Scientist: What surface does this nanobody cover on the acylphosphatase from Methanosarcinales?

The target is: MKTVQIIVTGRVQGVGFRYFTVRCANDLGLCGWVRNLPDGSVETAIQGQGEKIEEMIRLLKQGPGAANVSGLEIKEIESGSEELSGFAMRF

The starting binder is: EVQLVESGGGLVQPGRSLTLSCAASGFSISGYQMGWYRQAPGKQRELVAAIIGVYPSYADSVKGRFTISRDNAKNSIYLQMNSLRPEDTALYYCAAQSMYGSDEIYWGQGTQVTVSS

Colleague: It covers a helix, nearby loops and strand, and the C-terminal stretch. All structures and binding effects here are computational judgments from a model, not measurements. Numbering is sequential along each chain, without an antibody scheme. Each variant alters the best binder so far, the reference, and is compared with it.

Scientist: What about Y100F with D103R, in CDR3?

Colleague: Y100 rests on target G16 and Y19, while D103 forms a salt bridge with target R18 and a hydrogen bond with N36. The variant underperforms badly in silico. The model cannot place it reliably; repulsion from R18 is plausible, but neither change is isolated.

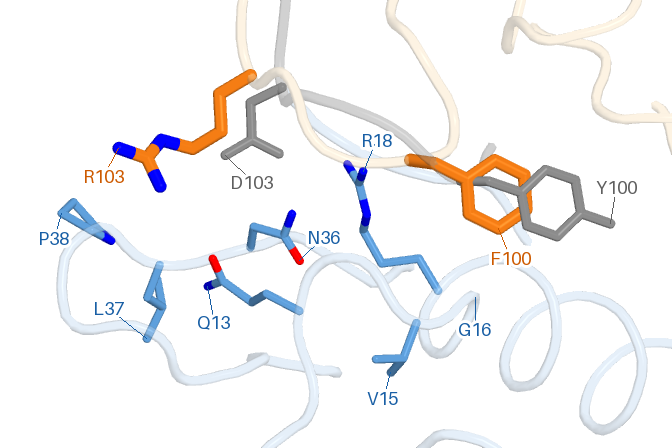
Y100F and D103R near target G16, R18 and N36, with old side chains gray, new ones orange and target residues blue. These views use one predicted model apiece and draw its polar contacts as dashes; the text counts only contacts that most of the models share.

Scientist: And Y55F, in CDR2?

Colleague: Y55 lies against R23 and N26 of the target helix and hydrogen-bonds to D27. The change is computed to be unfavorable. Phenylalanine keeps only N26, suggesting that the hydroxyl helps seat the ring.

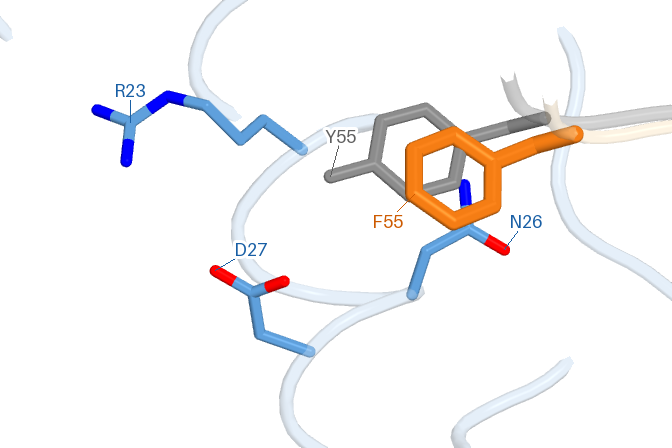
Y55F beside target R23, N26 and D27.

Scientist: What does I52Q do?

Colleague: In CDR2, I52 touches target Y19, V22 and M89. This variant is inferior by the score. Glutamine loses M89, and its amide probably suits this hydrophobic patch poorly.

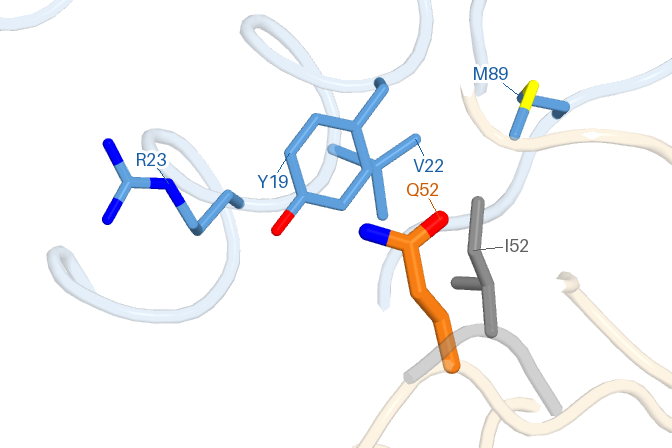
I52Q among target Y19, V22 and M89.

Scientist: How about S102D, in CDR3?

Colleague: S102 only grazes target R18. Predicted binding is essentially unchanged. Aspartate stays just as peripheral, forming no salt bridge, and is not kept.

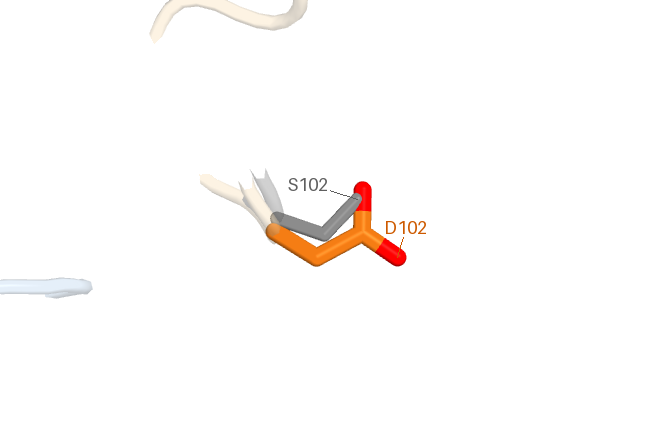
S102D, with no target residue close enough to draw.

Scientist: And S57T with D103N?

Colleague: S57, in CDR2, touches target G86, and D103 engages target R18 and N36. The pair scores about level, so the reference stays. T57 adds target L84, A88 and a hydrogen bond to the F87 backbone, while N103 hydrogen-bonds to both old partners. The extra contacts bring no evident gain.

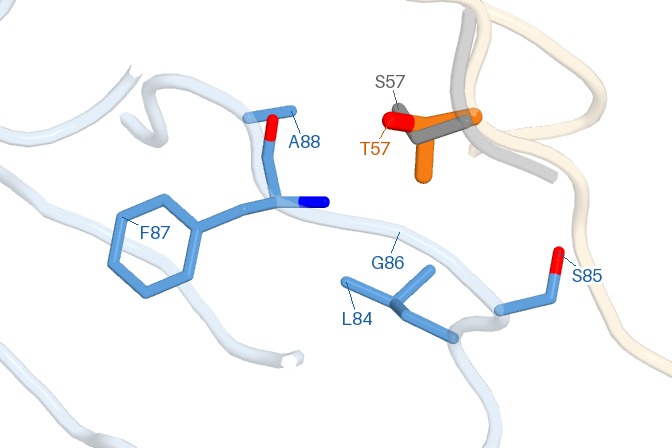
S57T along target L84 to A88.

Scientist: What about D103N alone?

Colleague: It removes the charge paired with target R18, and is computed to be neutral. N103 retains target N36, so the salt bridge appears dispensable. The reference stays.

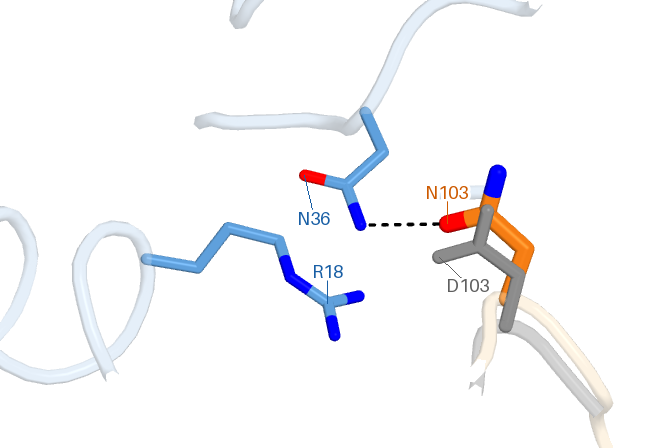
D103N beside target R18 and N36.

Scientist: How do Q97L and I105L fare together?

Colleague: In CDR3, Q97 contacts target M89, and I105 contacts target F91. The variant outperforms in silico and becomes the reference. L97 spans target M89, R90 and F91, while L105 stays on F91. Broader nonpolar contact may explain the gain, which comes although binder Y55 loses its bond to target D27.

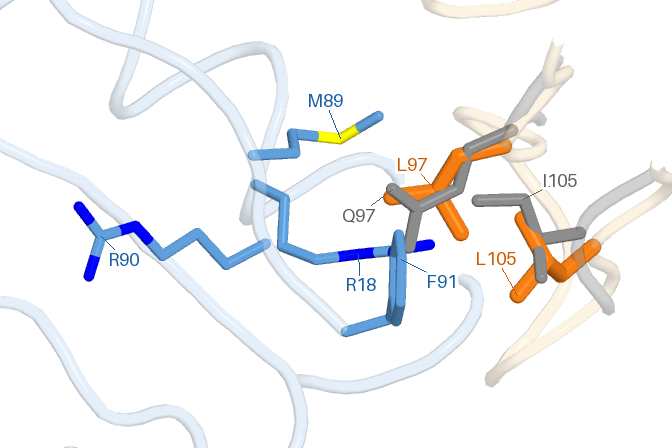
Q97L and I105L near target M89, R90 and F91.

Scientist: And M99I, in the same loop?

Colleague: M99 now touches target Y19 and M89. The variant is more likely to bind, by the model, and is carried forward. I99 keeps only Y19, so contacts don't explain the gain; perhaps its stiffer side chain steadies the loop.

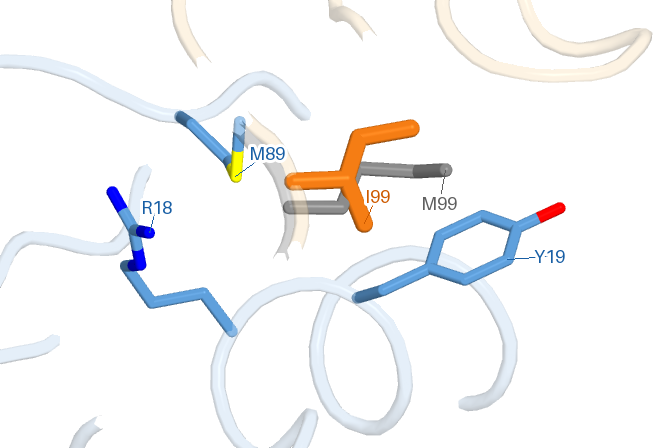
M99I near target R18, Y19 and M89.

Scientist: What happens with Y55L?

Colleague: Here Y55 covers target V22, R23 and N26. The change is computed to be strongly unfavorable. Leucine, like phenylalanine, reaches only N26, so this helix face seems to prefer the whole tyrosine.

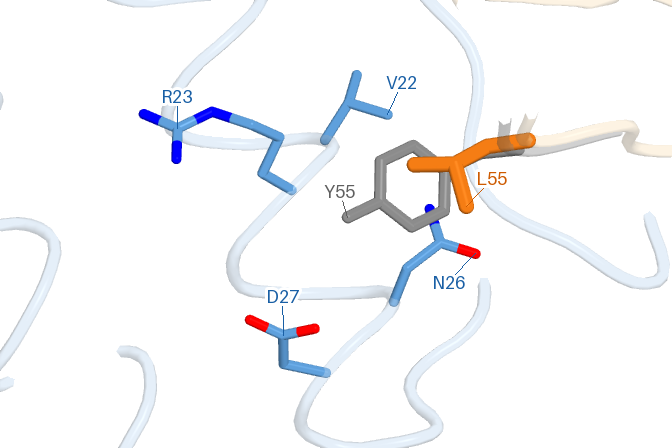
Y55L beside target V22, R23, N26 and D27.

Scientist: And A50F with S57W, both in CDR2?

Colleague: A50 just brushes target A88, and S57 sits against target G86. The result is far inferior by the score. No reliable binding arrangement emerges; the large rings may crowd the target backbone, though either could be responsible.

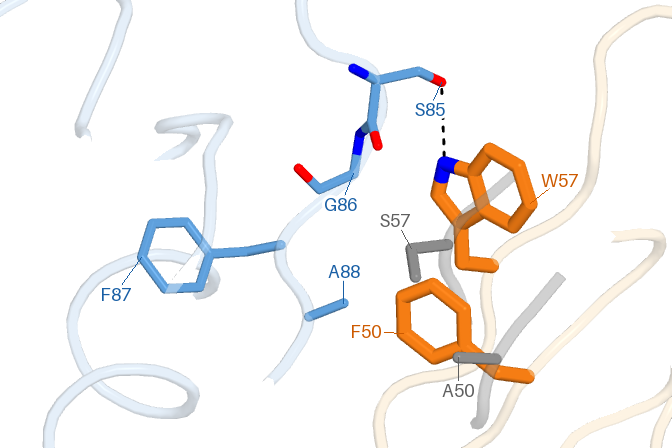
A50F and S57W near target S85 to A88.

Scientist: What about S102V?

Colleague: The serine still only skims target R18. Valine is superior by the score and joins the reference. Its backbone hydrogen-bonds to target N36, and that of binder G101 to target R18, while binder D103 loses its salt bridge. Valine may favor a loop shape that serine and aspartate do not.

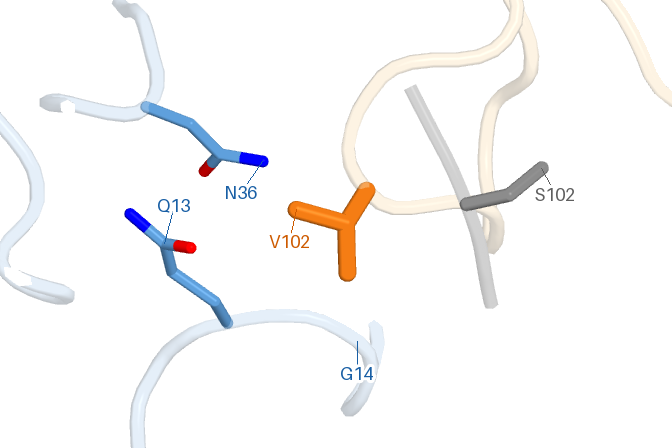
S102V near target Q13, G14 and N36.

Scientist: And L97E with V102I?

Colleague: L97 covers target M89 through F91, and V102 has that backbone bond to target N36. This variant is much less likely to bind, by the model. E97 forms a salt bridge with target R18 but loses R90 and F91; I102 instead meets target Q13 and G14. Lost nonpolar contact, a shifted loop or both could be the cause.

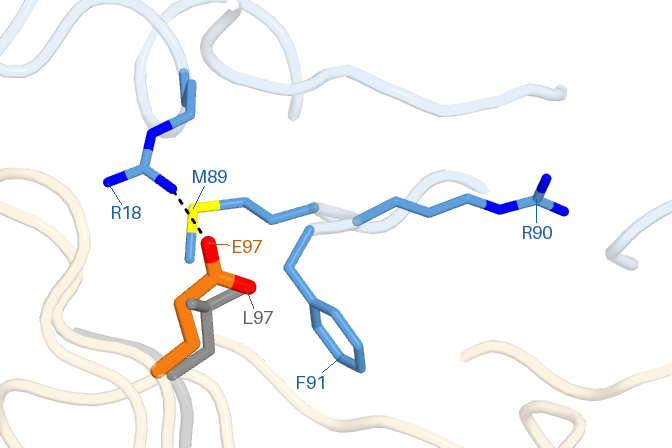
L97E near target R18, M89, R90 and F91.

Scientist: How does I99V compare?

Colleague: I99 leans on target Y19, its backbone bonded to target R18. Valine underperforms in silico. Both contacts persist, but binder G101 and V102 lose their backbone bonds as D103 regains its salt bridge. Isoleucine's extra carbon may help hold the loop's shape.

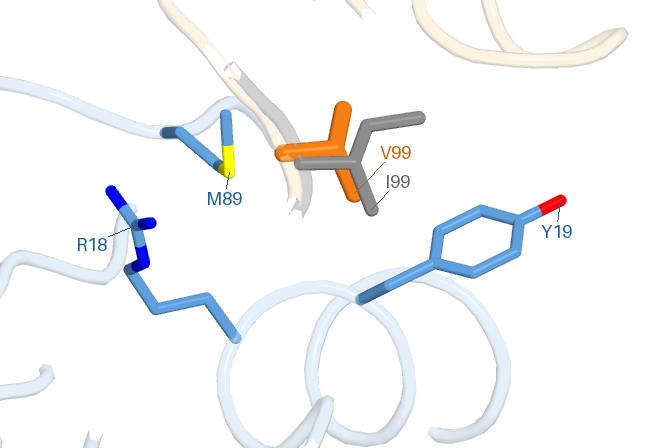
I99V near target R18, Y19 and M89.

Scientist: What about L97D with L105V?

Colleague: Both leucines touch target F91, with L97 also on M89 and R90. The pair is computed to be unfavorable. Both replacements retain F91, and D97 pairs with target R18, but the R90 contact disappears, as do the backbone bonds of binder I99 and V102. The salt bridge apparently fails to compensate.

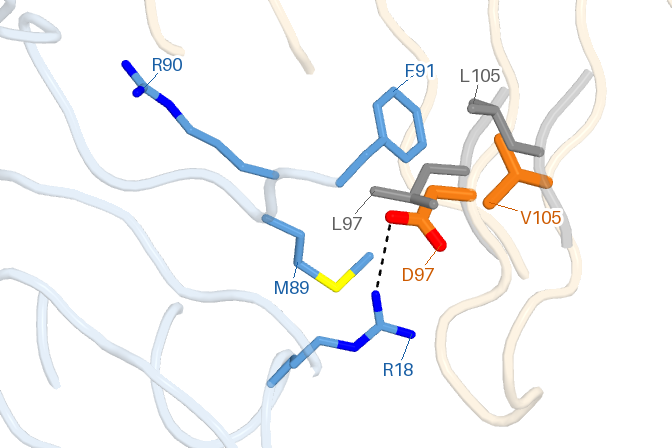
L97D and L105V near target R18, M89 and F91.

Scientist: And A50I?

Colleague: A50 hardly reaches target A88. The variant is inferior by the score. Isoleucine makes fuller contact there, but binder L97 leaves target R90, and binder G101 and V102 lose their backbone bonds. The added bulk may shift how the binder sits.

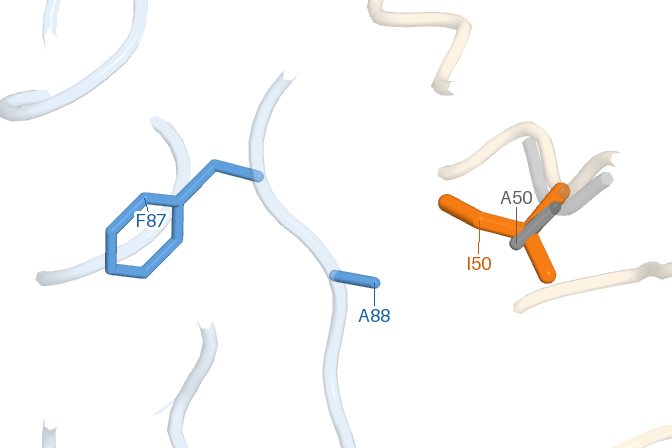
A50I beside target F87 and A88.

Scientist: What if L97Q and L105I restore the starting residues?

Colleague: The leucines together cover target M89 through F91. The reversal underperforms in silico. I105 keeps F91, whereas Q97 leaves it, touching M89 and hydrogen-bonding to the R90 backbone. That polar bond seems a poor trade for nonpolar coverage.

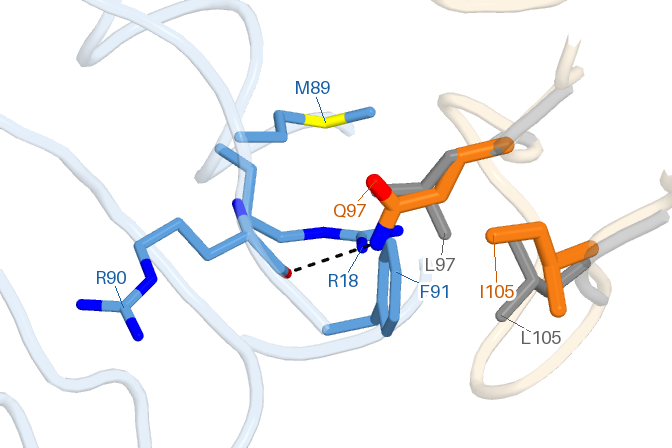
L97Q and L105I near target M89, R90 and F91.

Scientist: And S57T with L97Q?

Colleague: S57 meets target G86, and L97 the same three terminal residues. The variant is less likely to bind, by the model. T57 gains the contacts it made earlier; Q97 touches target M89 and F91 and bonds to the R90 backbone, while binder V102 loses target N36. Since S57T looked neutral alongside D103N, losing leucine is the likelier cause.

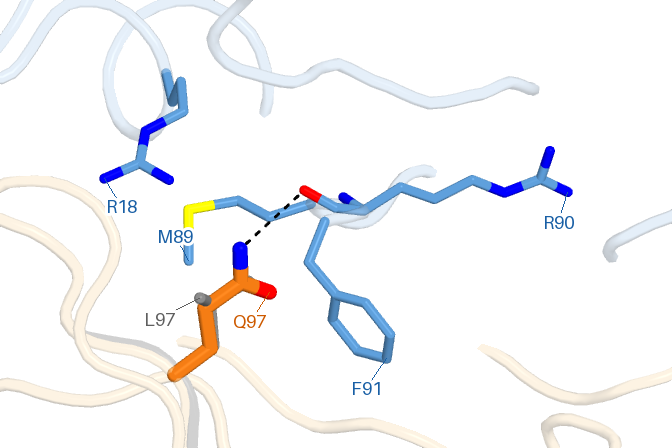
L97Q near target M89, R90 and F91.

Scientist: Which design comes out best overall?

Colleague: The one carrying Q97L, M99I, S102V and I105L. It far outperforms the start in silico, with a confidently predicted interface.

Its sequence is: EVQLVESGGGLVQPGRSLTLSCAASGFSISGYQMGWYRQAPGKQRELVAAIIGVYPSYADSVKGRFTISRDNAKNSIYLQMNSLRPEDTALYYCAALSIYGVDELYWGQGTQVTVSS

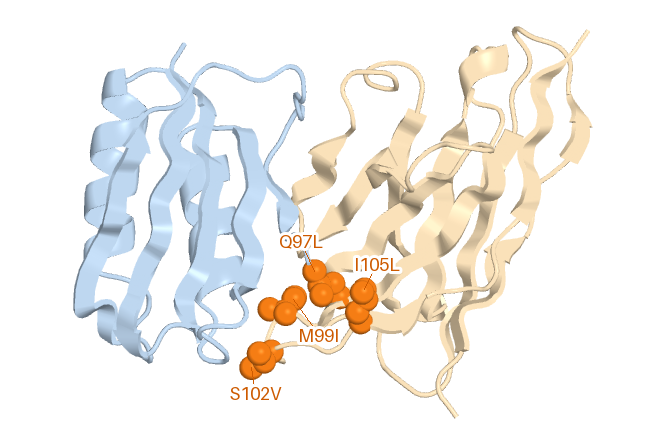
The final complex, with the target pale blue, the binder pale orange and side chains differing from the start as orange spheres.

Scientist: So what does this target want from a binder?

Colleague: The predictions favor nonpolar cover for target M89 through F91, supplied by binder L97 and L105 with framework Y37 and W107. Against the target helix, they favor isoleucine at binder positions 52 and 99, both on target Y19, and tyrosine at 55. Valine is preferred at 102, where the CDR3 backbone bonds to target R18 and N36. Binder Q33 and Y58 also hydrogen-bond to target M89 and S85, though no variant tests them.

The predictions disfavor bulk at binder position 50, glutamine at 52, trimming the side chain at 55 or 99, and variants with a polar or acidic residue at 97. The pairs Y100F with D103R and A50F with S57W are also best avoided. Salt bridges to target R18 bring no evident predicted benefit; the favored design meets that arginine with its backbone.